# Fitting a nanobody to the helical face of a winged helix-turn-helix protein

A helical surface that mixes hydrocarbon with hydroxyl, amide and carboxylate groups poses a chemical problem: a binder must cover the nonpolar parts without stranding the polar ones away from water. The target here is a winged helix-turn-helix DNA-binding protein from Bacillales, possibly a single domain of it, and the binder is a nanobody. All structures and binding outcomes below come from computation, and none from measurement.

Target sequence: MNDTLRITNVLNDDTRLSIYEYISKKHNGVNVQEIATQFNIHPNVARLHLSKLEDIGMVNSHIQKNKKGGRPFRI

Starting nanobody: DVQLVESGGGLVHPGGSLRLSCAASGRTSSTRTMGWFRQAPGKDREFVAAIILVVGYTYYADSVQGRFTISRDNDKNSVYLQMNSLKPEDTAVYYCAALKRVELPLKPEDIDYWGRGTQVTVSS

Numbering runs sequentially along each chain and follows no antibody scheme. Every change is made in the binder, and each step is compared with the template, the best design so far.

In the starting model, the binder's CDR1 forms a salt bridge from R32 to target D14. In CDR2, I52 rests on target L11, V54 on L17, Y20 and E21, V55 on L11, Y20 and M58, Y57 on I7 and M58, and Y59 on T4. In CDR3, V102 meets target T8, L11 and N12, while L104 meets T8.

## The loops around target L11

The first step introduces V54I/Y59F/V102F, and the resulting complex is likely far looser than the template's. The model cannot place this binder reliably, so there are no new contacts to inspect. Both valines grow, one beside target Y20 and the other beside L11, and position 59 loses its hydroxyl. Crowding is plausible, but no single change can be blamed.

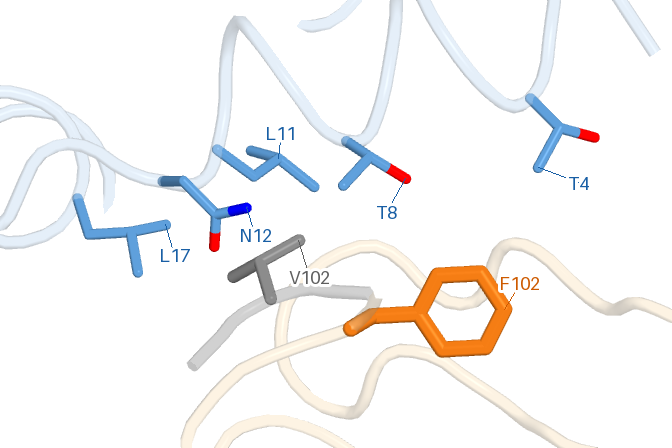
V102F near target T8, L11 and N12, with the old side chain in gray, the new one in orange and target residues in blue. In every panel, a dashed line is a polar contact in that particular model; the text goes by what most predictions agree on, which may be fewer bonds.

The pair I52M/V54W brings a large predicted loss of affinity, again without a dependable bound structure. Methionine puts a flexible chain where branched isoleucine met target L11, and tryptophan may be too bulky for the space valine occupies against L17, Y20 and E21.

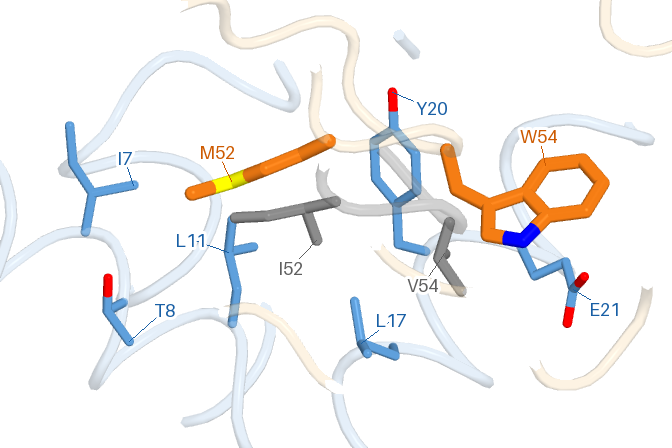
V54W and I52M, with target L11, L17, Y20 and E21.

With Y59K/V102S, the binder's hold is expected to loosen greatly. Its position on the target becomes uncertain. Lysine replaces the ring over target T4 with a charged chain, and serine offers less hydrocarbon to L11, so the variant probably gives up nonpolar burial.

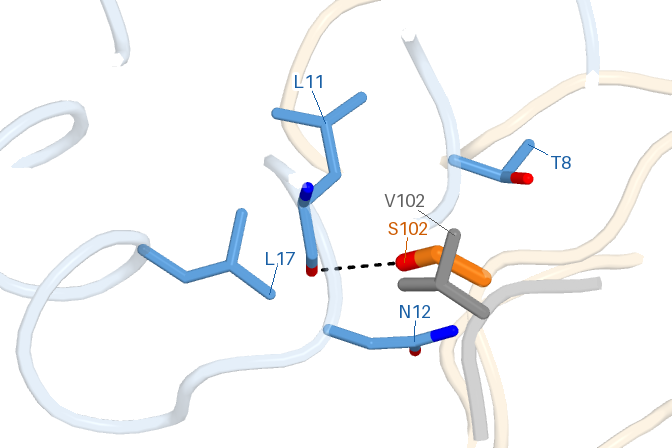
V102S beside target T8, L11 and N12.

## The surface toward target T4 and I7

The complex bearing Y57F/R101K/P105V is likely looser than the template's. F57 keeps the tyrosine's contacts with target I7 and M58, K101 only grazes N12 as arginine did, and V105 gains a faint contact with T4. Elsewhere, binder I52 loses touch with target L11. Replacing a rigid proline may reshape CDR3 and shift the fit, though the changes are not separated.

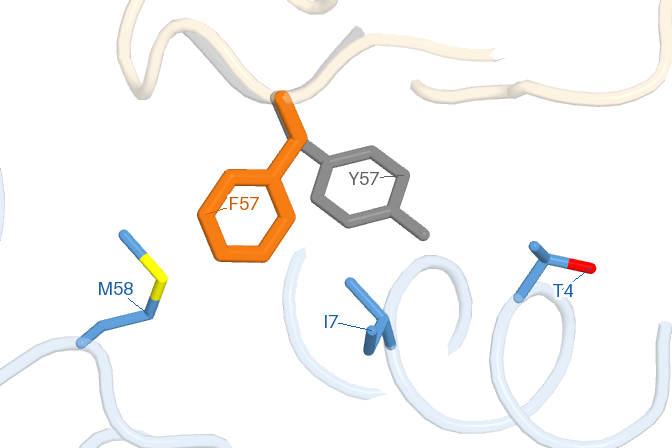
Y57F, with target T4, I7 and M58.

For Y57E/L104T, the prediction is a steep drop in affinity. No trustworthy complex emerges. Glutamate would bring a charge to nonpolar target I7 and M58, where shedding its water is costly, and threonine shortens the side chain that reaches T8.

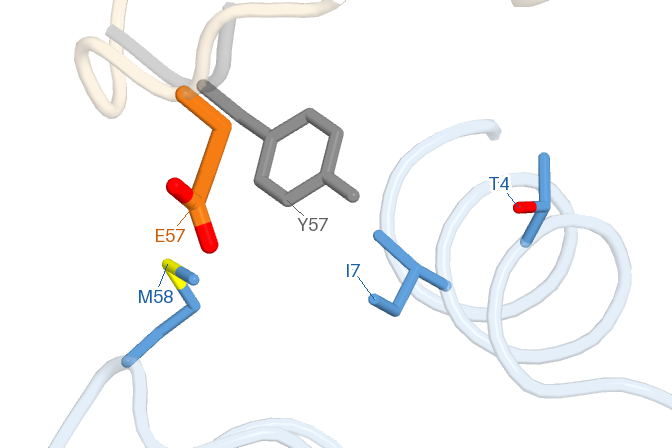
Y57E beside target T4, I7 and M58.

Once Y59H/P105V is present, the modelled hold loosens. The smaller, more polar histidine keeps no lasting contact where tyrosine met target T4, and V105 merely brushes that residue. Binder I52 again parts from target L11. Both variants carrying P105V show this loss, which casts suspicion on the proline change without isolating it.

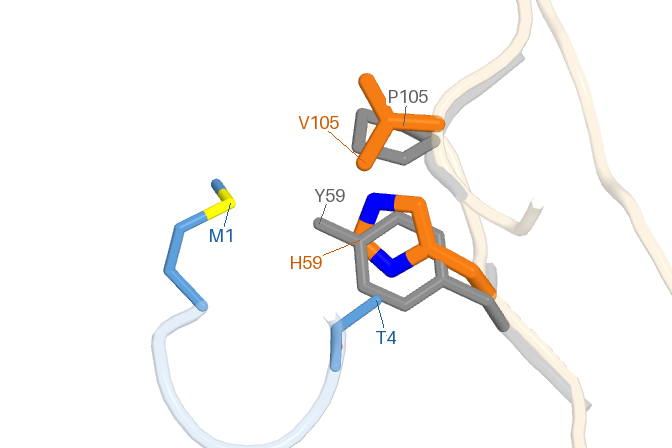
Y59H and P105V near target M1 and T4.

The binder carrying Y59L/L104Y likely forms a tighter complex than the template. L59 touches target T8 instead of T4, while Y104 extends from T8 across T4 and L5. A broad ring suits the methyl groups of these threonines and the neighboring leucine, and the wider coverage may explain the gain.

The fit also adjusts farther away. Binder R32 now lies against target L17 and hydrogen-bonds to S18 and the D14 backbone, while binder V54 leaves L17. This variant becomes the template.

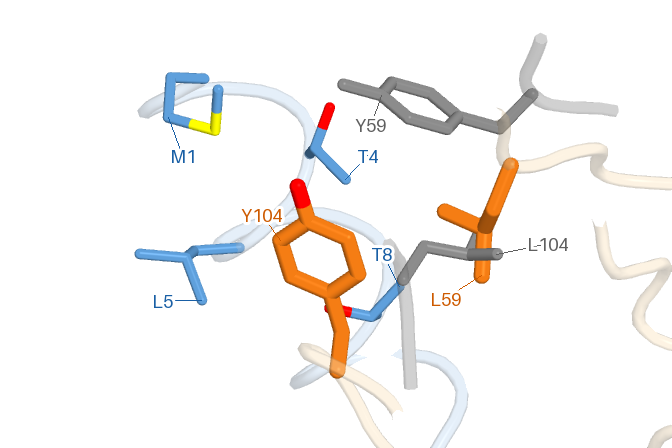
L104Y and Y59L, with target T4, L5 and T8.

## From target D14 across to T8

Changing the new template by R32A/I52L/Y57F gives a large computed loss of affinity. Alanine forfeits the salt bridge, the hydrogen bonds and the L17 contact that arginine made. L52 still meets target L11, but F57 retains only I7 and T8, whereas this template's tyrosine also reaches L11 and M58. Coverage shrinks in separate places, and either loss could matter.

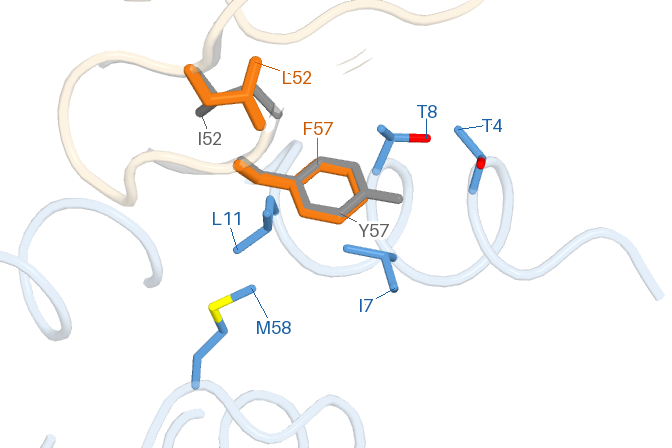
Y57F and I52L, with target I7, T8, L11 and M58.

Under I52A/V54A/Y57K, the hold is predicted to slacken sharply. The model finds no convincing placement. The alanines withdraw hydrocarbon from target L11 and Y20, and lysine brings charge to the I7 and M58 patch, probably undoing much of CDR2's nonpolar fit.

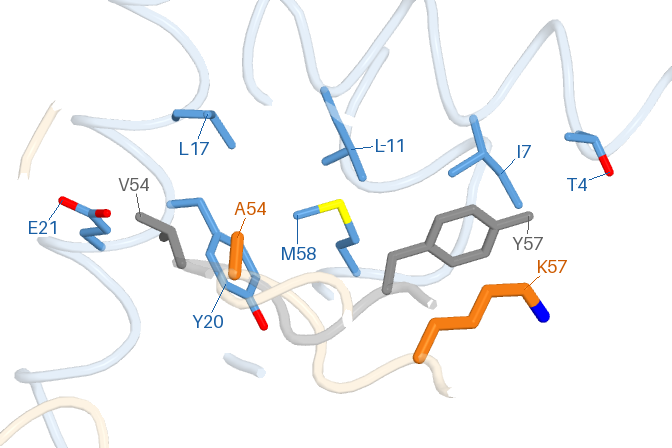
Y57K and V54A, with target I7, L11, Y20, E21 and M58.

The complex with V102A/Y104W is likely much looser than the template's. A102 keeps target L11 but loses T8 and N12, including the hydrogen bond from the binder's backbone to N12. W104 touches only T8, giving up T4 and L5. A larger ring therefore need not cover more surface, and valine may help position the backbone as well as fill space.

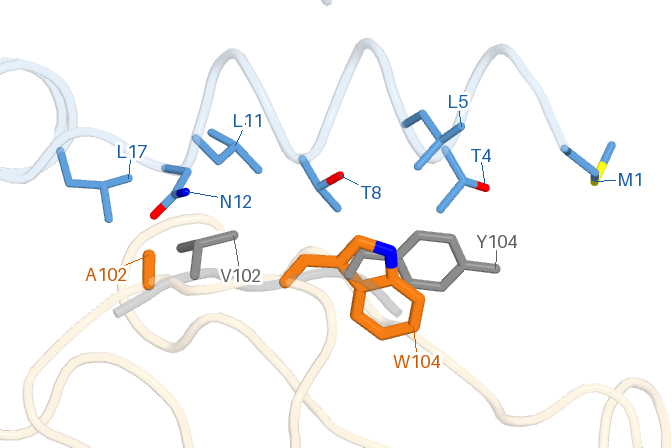
V102A and Y104W, with target T4, L5, T8, L11 and N12.

The combination R32G/V102E yields a large predicted fall in affinity and no reliable binding geometry. Glycine removes the side chain that engaged target D14, L17 and S18. Glutamate puts a carboxylate beside L11, where it would probably be poorly hydrated.

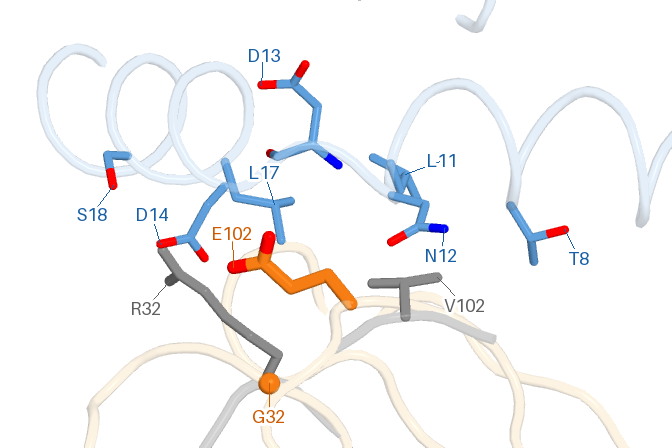
V102E and R32G laid onto the earlier design's pose, with target L11, N12, D14, L17 and S18.

With R32K/E103R/D112N in place, the hold is expected to tighten. The contacts do not explain this: K32 only skims target D14 and L17, losing arginine's salt bridge and hydrogen bonds, and CDR3 positions 103 and 112 have no lasting target contact before or after. The binder becomes more positive, which might suit a site containing acidic D3, D14 and E21, but that is conjecture. All three changes enter the template.

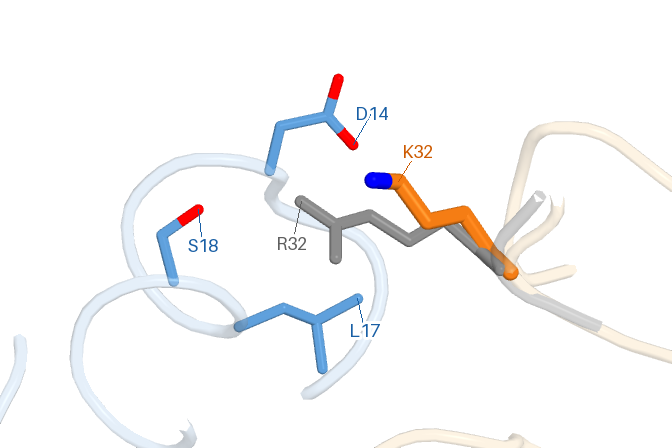
R32K beside target D14, L17 and S18.

## CDR2 and CDR3 along target T4 to L11

A binder with Y57Q/V102I likely makes a far looser complex than the template. Its placement is unresolved. Glutamine replaces a ring spanning target I7, T8, L11 and M58 with a polar amide, while isoleucine adds bulk near N12. The result cannot show whether I102 alone would be tolerated.

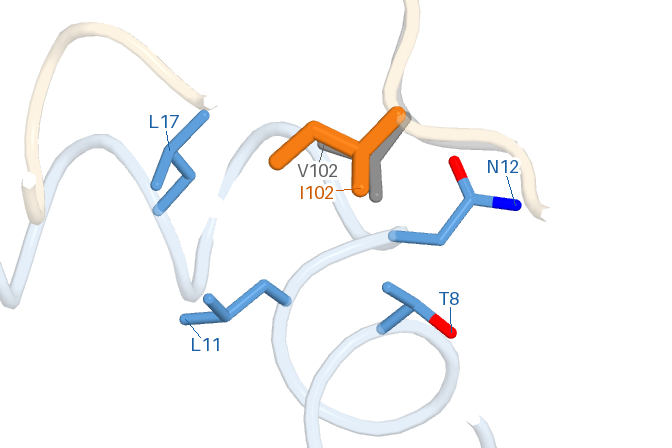
V102I near target T8, L11 and N12.

For I52T/V54P/R101G, computed affinity falls steeply. T52 still meets target L11, though with a more polar side chain. P54 keeps L17 and trades E21 for Y20, and G101 stays marginal at N12. Binder K32 settles against target L17, but binder Y57 loses M58. Proline restricts the backbone and glycine frees it, so altered loop shapes may contribute.

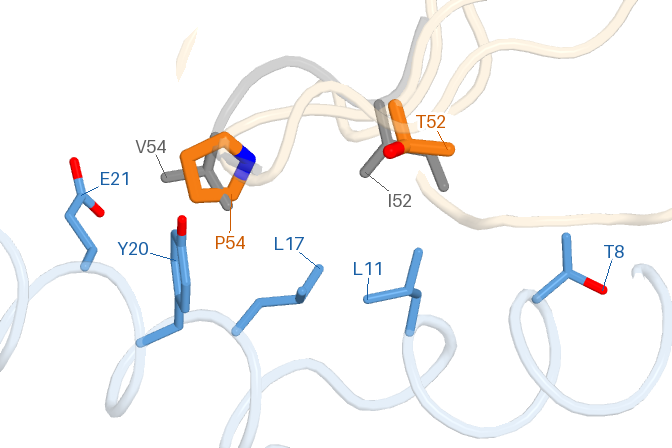
V54P and I52T, with target L11, L17, Y20 and E21.

Given I52V/Y57F, the predicted hold stays about the same. V52 preserves the contact with target L11, and F57 covers I7, T8, L11 and M58 just as tyrosine does. The hydroxyl at 57 thus seems dispensable here, suggesting that the earlier losses with Y57F depended on its companions or surroundings. The template is unchanged.

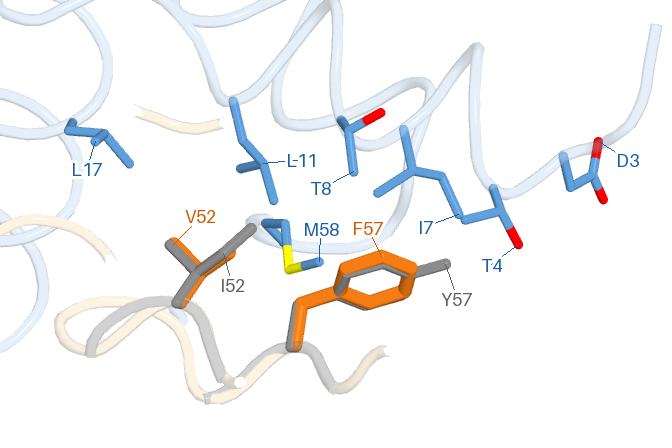
Y57F and I52V, with target I7, T8, L11 and M58.

The complex bearing I52V/L59Y is likely tighter than the template's. V52 again meets target L11, and the restored Y59 covers T4 as well as the T8 that leucine reached. Since I52V brought no gain alongside Y57F, the tyrosine is the likelier contributor. Its return also suggests that L104Y drove the earlier gain with Y59L, although neither change is tested alone. Both new changes are kept.

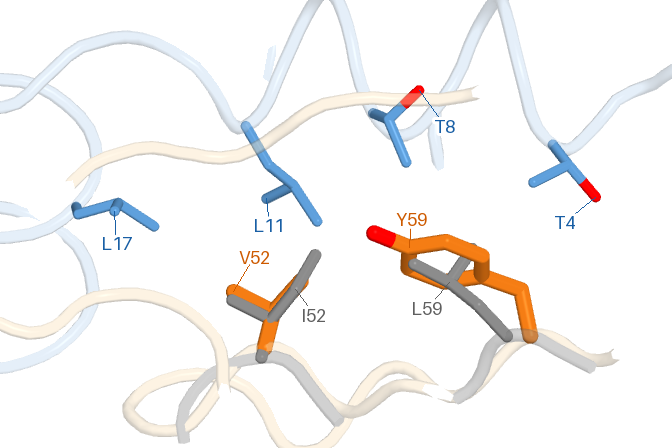
L59Y and I52V, with target T4, T8 and L11.

## The assembled interface

This last variant is the best overall. It carries R32K/I52V/E103R/L104Y/D112N relative to the start, has a confidently modelled interface, and is predicted to bind far better than the starting nanobody.

Final nanobody: DVQLVESGGGLVHPGGSLRLSCAASGRTSSTKTMGWFRQAPGKDREFVAAIVLVVGYTYYADSVQGRFTISRDNDKNSVYLQMNSLKPEDTAVYYCAALKRVRYPLKPEDINYWGRGTQVTVSS

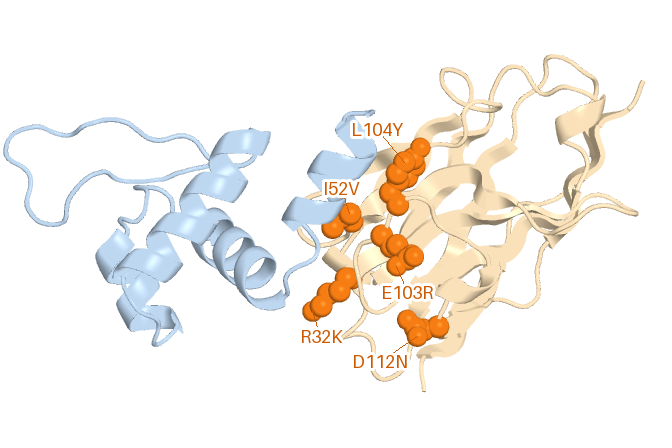
The whole final complex, with the target in pale blue, the binder in pale orange and side chains that differ from the start as orange spheres.

## What this target wants

The predictions favor aromatic coverage of the helical surface around target T4 and T8. Tyrosines at binder 59 and 104 share those threonines, with Y104 also reaching L5. Position 57 appears to need a ring, tyrosine or phenylalanine, across target I7, L11 and M58.

Around target L11 and Y20, the models favor compact, branched hydrocarbon: valine or isoleucine at binder 52, and valine at 54 and 102, the latter with its backbone hydrogen bond to target N12. Binder V55 also contributes contacts but was never varied. At 32, a long basic side chain near target L17 is favored, together with R103 and N112 in the case of lysine, and a salt bridge to D14 appears optional.

The predictions argue against charged or polar replacements at 57 and 102, enlarging or shrinking the valines at 54 and 102, stripping position 32 to alanine or glycine, tryptophan at 104, and valine in place of P105. Each warning comes from combined changes, so it marks a risk rather than the established effect of one residue.